The target is a STAS/SEC14 domain-containing protein from Bacteroidota: MKSTKTIASSWDPNKHLLTTQLSGEVDQADIAYWEQSLHDALGQIDDDSFFKIFINIHGFKAIDLEAHKRFRAIIPLTLAQYGWKVGYVDLFEEEARHISYTHTRGIRCVAAVHAHQDASKIERYEAEFSREAEHFFTDASEARAWIEGFIPG

The starting binder is a nanobody, numbered sequentially rather than by an antibody scheme: EVQVVESGGGLVQPGGSLRLSCAASGFTSSGIKGAYGWYRQAPGNQHERVAIILSSGRTFYPDSVKGRFTISRDNAKNTGYLQMNSLKSEDTAVYYCATFLYKYNVFPNTYWGQGTQVTVSS

Structure prediction before any mutation:
């Protein structure tokens, strides 16, 4: 039985927390809808402000290779517009080659946490790509606790 | 109602050690996961998180305290601890414990103690 599909993004201005969720088996149309929801939430952030981001892809599965290719560039390209180079971006050389970094409306991403169900992938990503303000988790509740309590520097 | 009480602060010389305790009480249901975080604030500064321990036991520290501070928890006593070693004058602050409680797909609730003063001075 396939997991329930969830596609949602939200901005909490009191916590400076942007949350984005993509779970279940998704096709390219679902991913496009998710990308739009992420941009809509980012649009709510005041100019010259900052955000922390919780990227919750726990339970995500792309239906095919083309959906996966569409998915994997979204976070790196999006966060680059807010001055943030995601730790794993260079694993995707073609996508990385086209990234430029800026601060759209003066807004800065200052921390990121990622949740994904694959423990071996998360262990590798945490070992290879984590830093003080970016971490990888298999448990979405733990990722949420970490980022909610994070105070940028 | 969840309550959080810190203890163990005090005056210590540089190079010394202190152990802070964070006693949490008032939990209303079984199966709730939680985390303990320790924060500090010196006058004129914003809060800094110096340690967090998750329900899995996984711990995180900023570079400013890594290797000197150790967070731990005793789930049977609902208590978190912060062992602070090799204390420096810049560690002087009011230290606060926060607990993060997770309940059935809801946002974690954060509960703060009143703070305990740590002063590192010769």
């Amino acid at each position: 039985m396939k997991s329930t599909k969830t596609i949602a993004s939200s901005w909490d201005p009191n916590k400076h927390l942007l949350t984005t969720q993509l779970s279940g088996e998704v096709d390219q149309a679902d991913i496009a809808y998710w990308e739009q929801s992420l941009h809509d939430a980012l649009g709510q952030i005041d100019d010259d402000s900052f955000f922390k981001i919780f990227i919750n892809i726990h339970g995500f599965k792309a239906i095919d290779l083309e959906a996966h290719k569409r998915f994997r560039a979204i976070i790196p390209l999006t966060l680059a517009q807010y001055g943030w180079k995601v730790g794993y971006v260079d694993l995707f050389e073609e996508e990385a080659r086209h990234i430029s970094y800026t601060h759209t409306r003066g807004i800065r991403c200052v921390a990121a946490v990622h949740a994904h169900q694959d423990a071996s992938k998360i262990e590798r990503y945490e070992a290879e790509f984590s830093r003080e303000a970016e971490h990888f988790f298999t448990d979405a509740s733990e990722a949420r606790a970490w980022i909610e309590g994070f105070i940028p520097g | 109602e969840v309550q959080v009480v810190e203890s163990g602060g005090g005056l210590v010389q540089p190079g010394g050690s202190l152990r802070l305790s964070c006693a949490a009480s008032g939990f209303t249901s079984s199966g709730i996961k939680g985390a303990y975080g320790w924060y500090r604030q010196a006058p004129g500064n914003q809060h800094e998180r110096v340690a967090i321990i998750l329900s899995s036991g996984r711990t995180f520290y900023p570079d400013s305290v890594k290797g000197r501070f150790t967070i731990s928890r005793d789930n049977a006593k609902n208590t978190g601890y912060l062992q602070m070693n090799s204390l420096k004058s810049e560690d002087t602050a009011v230290y606060y414990c926060a607990t993060f409680l997770y309940k059935y797909n809801v946002f974690p609730n954060t509960y703060w103690g009143q703070g305990t003063q740590v002063t590192v001075s010769s």

However plausible they look, all structures and binding effects here are computed predictions, not measurements.

The I52F/R58E candidate, set against the starting design, is predicted to be a much weaker binder. In the binder's CDR2, I52 rests against target W146, while R58 forms a salt bridge with E126, hydrogen-bonds to the F136 backbone and lies against F137. The variant cannot be placed reliably. Glutamate would face a like charge at E126 and phenylalanine may crowd W146, so either could be responsible.

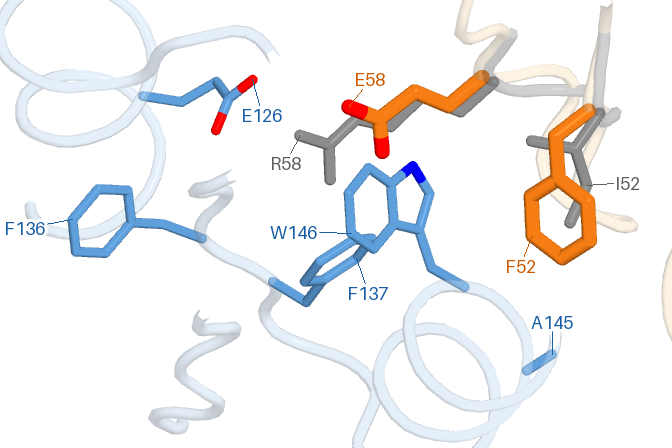
I52F/R58E overlaid on the earlier pose near target E126, F136, F137 and W146, with old side chains gray, new ones orange and target residues blue. The close-ups each come from a single predicted structure, whose polar contacts are dashed; the text goes by what most predictions agree on, which may be fewer bonds.

F60H/Y102A is expected to be highly detrimental to binding, and yields no trustworthy pose. Binder F60 in CDR2 covers target H135, F137 and W146, and Y102 in CDR3 lies over S141 and E142. Histidine is a more polar partner for that aromatic patch and alanine removes a ring entirely, so both probably sacrifice packing.

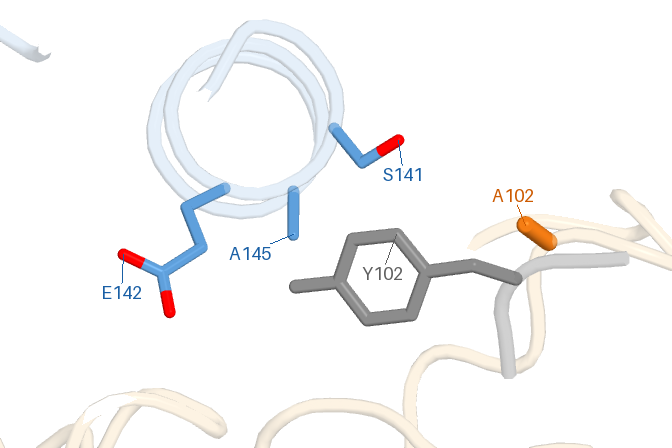
Y102A overlaid on the earlier pose, with target S141, E142 and A145.

If the binder carries G34V/F107P, it is predicted to bind much more strongly, and this becomes the running best. Position 34 in CDR1 has no persistent target contact before or after, and proline at 107 in CDR3 meets target R144 as phenylalanine did. Binder S55 gains a backbone hydrogen bond to target E142. The contacts explain little of so large a gain, though losing a glycine and adding a proline could both stiffen the loops.

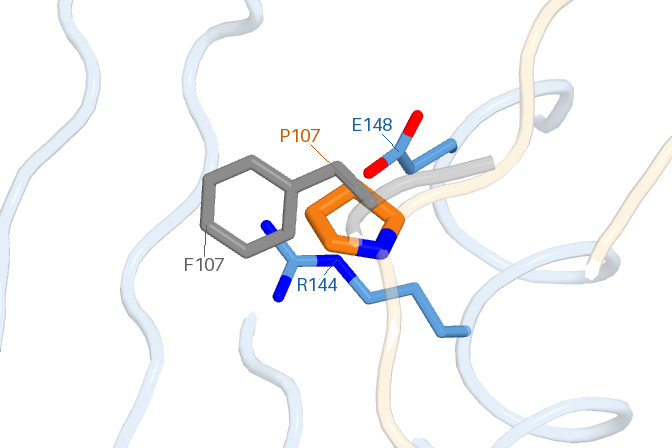
F107P beside target R144 and E148.

R58L/Y102F comes out in the model as far looser than the running best, with no dependable pose. Leucine cannot reproduce the arginine's bonds to target E126 and F136. Phenylalanine keeps the ring that sat against S141, E142 and A145 but drops its hydroxyl. Losing arginine is the bigger chemical change, although the effects are not separated.

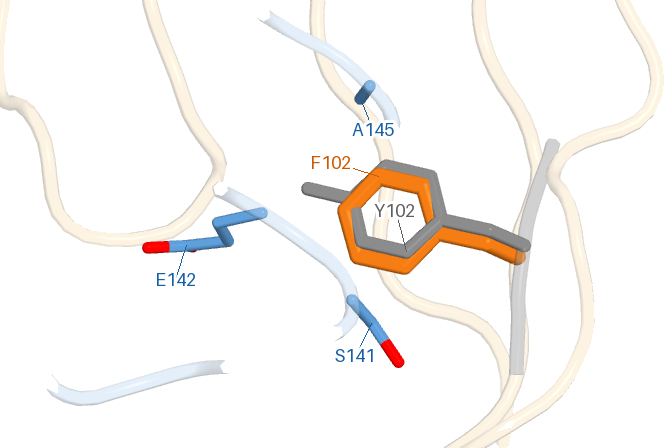
Y102F beside target S141, E142 and A145.

The predicted binding call for L54G/S55V is a large loss. In CDR2, L54 nestles against target F137 and E142, and S55 hydrogen-bonds to E142 through both backbone and side chain. The new arrangement is uncertain, but glycine presumably leaves a gap, and valine has no hydroxyl to offer the carboxylate.

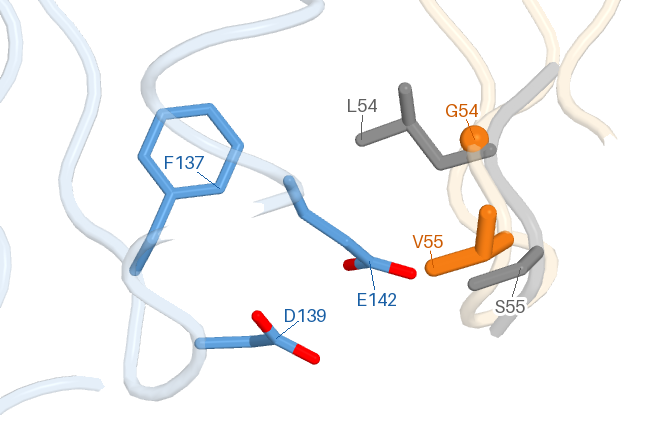
L54G/S55V overlaid on the earlier pose, with target F137, D139 and E142.

When G57D/F100L is introduced, predicted binding improves, and both substitutions join the running best. Position 57 in CDR2 makes no lasting target contact either way. At 100 in CDR3, the contact shifts from target G149 to A145, suggesting that leucine fits a different spot on the helix. Binder K33 gains a hydrogen bond to target S141, while framework R49 loses one to the target's G149 backbone. Neither substitution can take the credit alone.

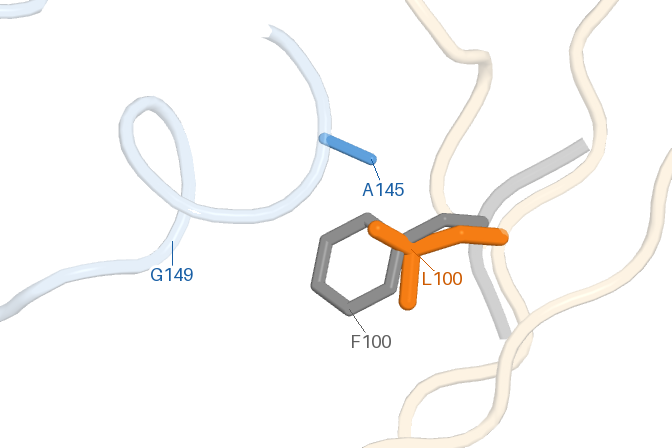
F100L beside target A145 and G149.

The F60L/P107V candidate is modelled as a much weaker binder than the running best. L60 still reaches target F137 and W146 but loses H135, and V107 leaves R144 and only grazes E148. Elsewhere, binder K33 loses its bond to S141, R49 its contact with F150, and S55 its backbone bond to E142. Such scattered losses suggest that the whole binder sits less snugly.

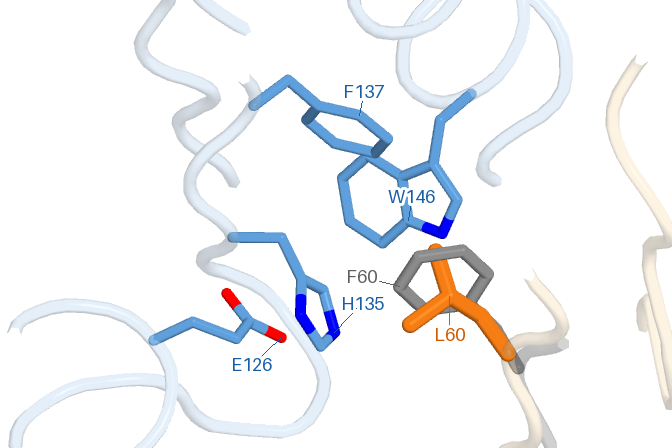
F60L among target H135, F137 and W146.

L54R/S55T is predicted to be very harmful to binding, and no convincing complex emerges. Arginine puts a long, charged side chain where leucine lay against target F137, and nearby E142 apparently does not compensate. Threonine keeps a hydroxyl, but its extra methyl may disturb the approach to E142.

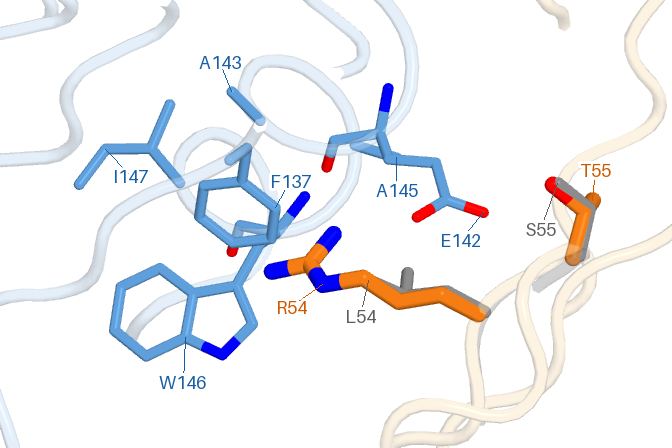
L54R/S55T overlaid on the earlier pose, with target F137, E142 and W146.

With L54F/L100R, the binder is expected to bind far less strongly, and its placement is unresolved. Phenylalanine keeps position 54 hydrophobic but may be too bulky for the space by target F137 and E142. Arginine at 100 brings a charge to the small, nonpolar A145, which has no way to balance it.

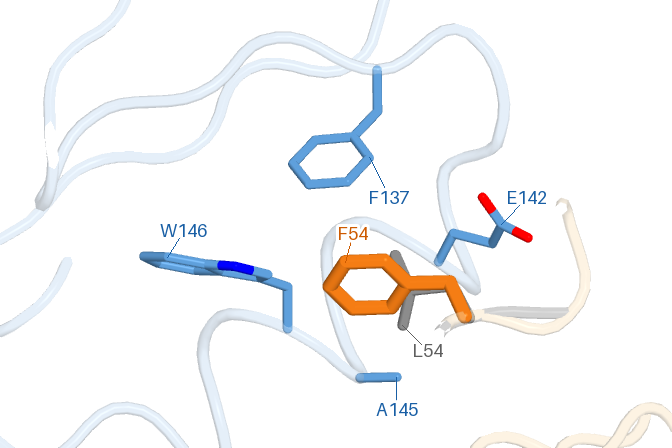
L54F overlaid on the earlier pose, with target F137, E142, A145 and W146.

For F60Q/Y102L, the prediction is a much looser binder without a well-defined pose. Both positions lose a ring, one from the target's H135, F137 and W146 cluster and the other from S141 and A145. Flexible, polar glutamine and branched leucine probably cover these surfaces less well.

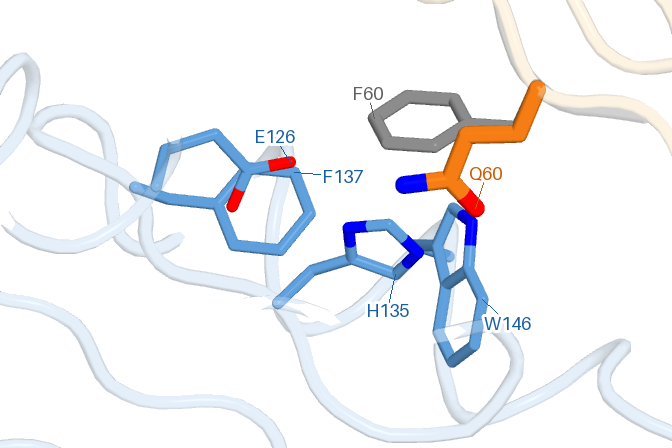
F60Q overlaid on the earlier pose, with target H135, F137 and W146.

The computed call for I52V/L54Y is a large loss of binding. Valine shortens the side chain touching target W146, while tyrosine adds bulk and a hydroxyl next to F137 and E142. No reliable structure shows which matters more, but crowding at 54 would also fit the phenylalanine and arginine candidates.

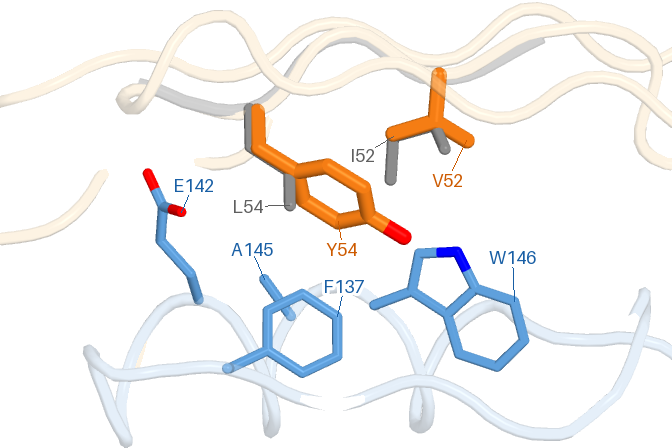
I52V/L54Y overlaid on the earlier pose, with target F137, E142 and W146.

When S56E/Y102F goes into the running best, modelled binding declines sharply and the pose becomes uncertain. Binder S56 holds target E142 through backbone and side-chain hydrogen bonds, so glutamate would set one carboxylate against another. Y102F again comes paired with a drastic change, leaving the value of the tyrosine hydroxyl unknown.

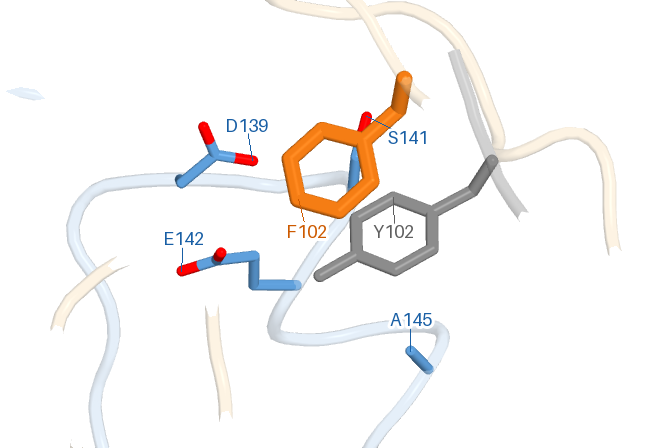
Y102F near target D139, S141, E142 and A145.

The K33V/S56D candidate is a far weaker binder in the prediction, with no credible placement. Valine in CDR1 cannot supply the lysine's salt bridge to target D139 or its hydrogen bond to S141. Aspartate at 56, like glutamate, probably repels E142. Both substitutions make the binder more negative opposite an acidic patch.

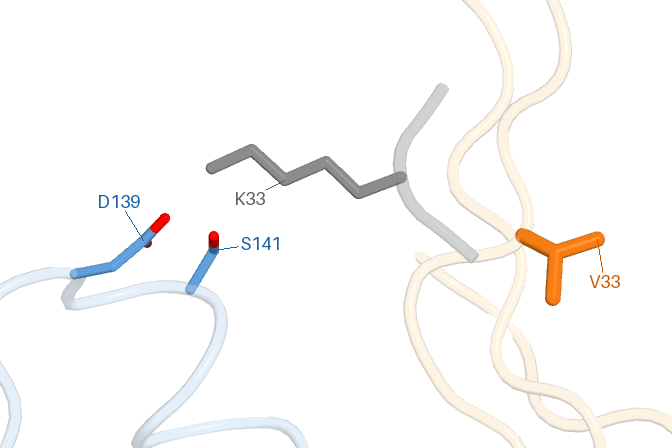
K33V overlaid on the earlier pose, with target D139 and S141.

I52L/S55R is expected to be strongly detrimental to binding. L52 keeps the contact with target W146, but R55 only brushes E142, where serine was hydrogen-bonded. Binder K33 also lets go of D139 and S141. An opposite charge does not guarantee a salt bridge, and arginine may simply be too long for a partner this close.

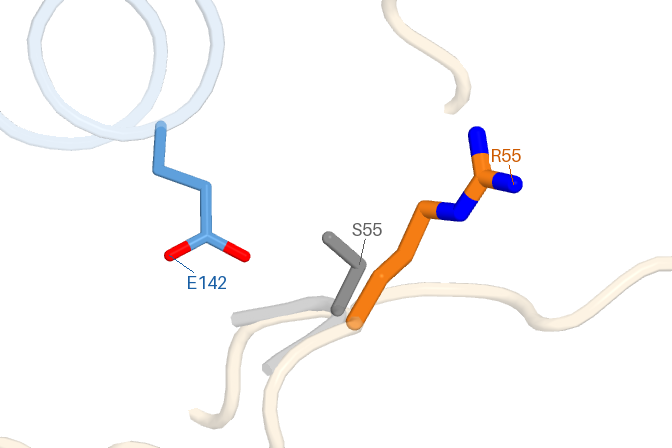
S55R beside target E142.

If the binder takes S55G/F60N, it is predicted to bind less strongly, though the drop is milder than the earlier ones. G55 retains the backbone bond to target E142 but has no hydroxyl. N60 hydrogen-bonds to H135 and still touches W146, yet both it and binder L54 lose F137. Binder Y102 gains a hydrogen bond to E142. The new polar contacts apparently fall short of replacing what is lost.

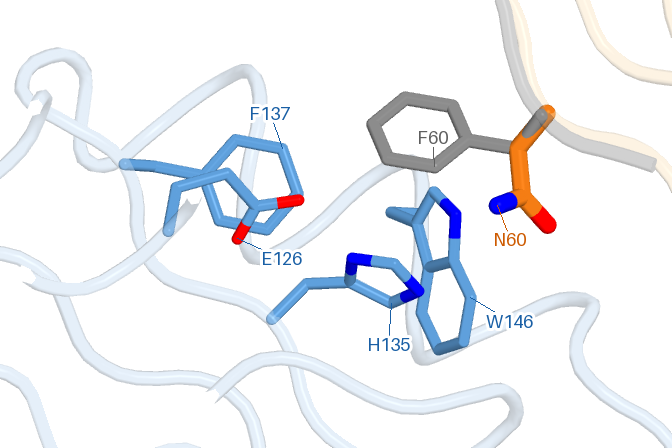
F60N among target H135, F137 and W146.

R58F/F60L is computed to be far looser than the running best, and cannot be positioned with confidence. Phenylalanine might still lie against target F137, but it cannot make the arginine's bonds to E126 and F136. Leucine at 60 offers less surface and, in its earlier pairing, did not reach H135.

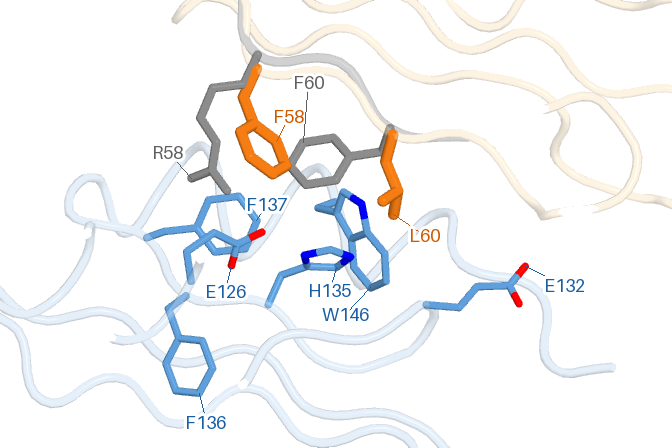
R58F/F60L overlaid on the earlier pose, with target E126, H135, F136, F137 and W146.

The best design overall carries G34V/G57D/F100L/F107P, has a confidently modelled interface and is predicted to bind far better than the start: EVQVVESGGGLVQPGGSLRLSCAASGFTSSGIKVAYGWYRQAPGNQHERVAIILSSDRTFYPDSVKGRFTISRDNAKNTGYLQMNSLKSEDTAVYYCATLLYKYNVPPNTYWGQGTQVTVSS

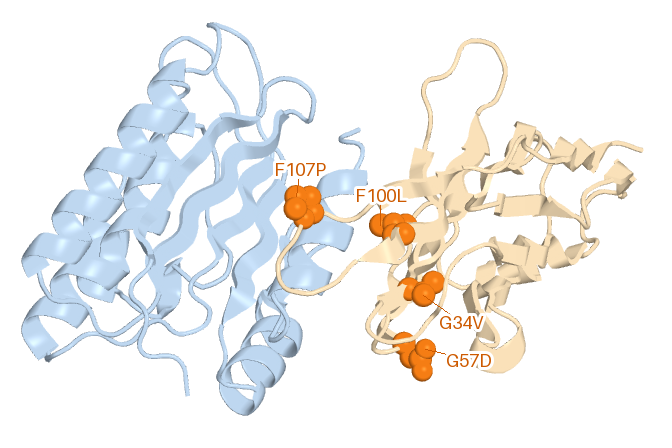
The final complex, with the target pale blue, the binder pale orange and the G34V/G57D/F100L/F107P side chains as orange spheres.

The predictions favor a binder that covers the target's aromatic H135, F137 and W146 patch with closely fitted hydrophobic side chains, here I52, L54 and F60. Around it, the target's acids want specific partners: R58 for E126, K33 for D139, and the small hydrogen-bond donors S55 and S56 for E142. Binder framework residues Y39, Q46 and R49 add hydrogen bonds to the target backbone at G149, P152 and W146, though no candidate varies them.

Along the target helix, the favored CDR3 has compact, nonpolar L100 and P107 against A145 and R144, with the Y102 ring over S141 and A145 and P108 on E148. Binder V34 and D57 accompany them without steady target contacts. Because every substitution comes in a pair, these individual preferences are inferences. On that basis, avoid acidic residues at 56 and 58, loss of the positive charge at 33 or 58, larger side chains at 55, glycine or extra bulk at 54, and smaller or more polar replacements for F60.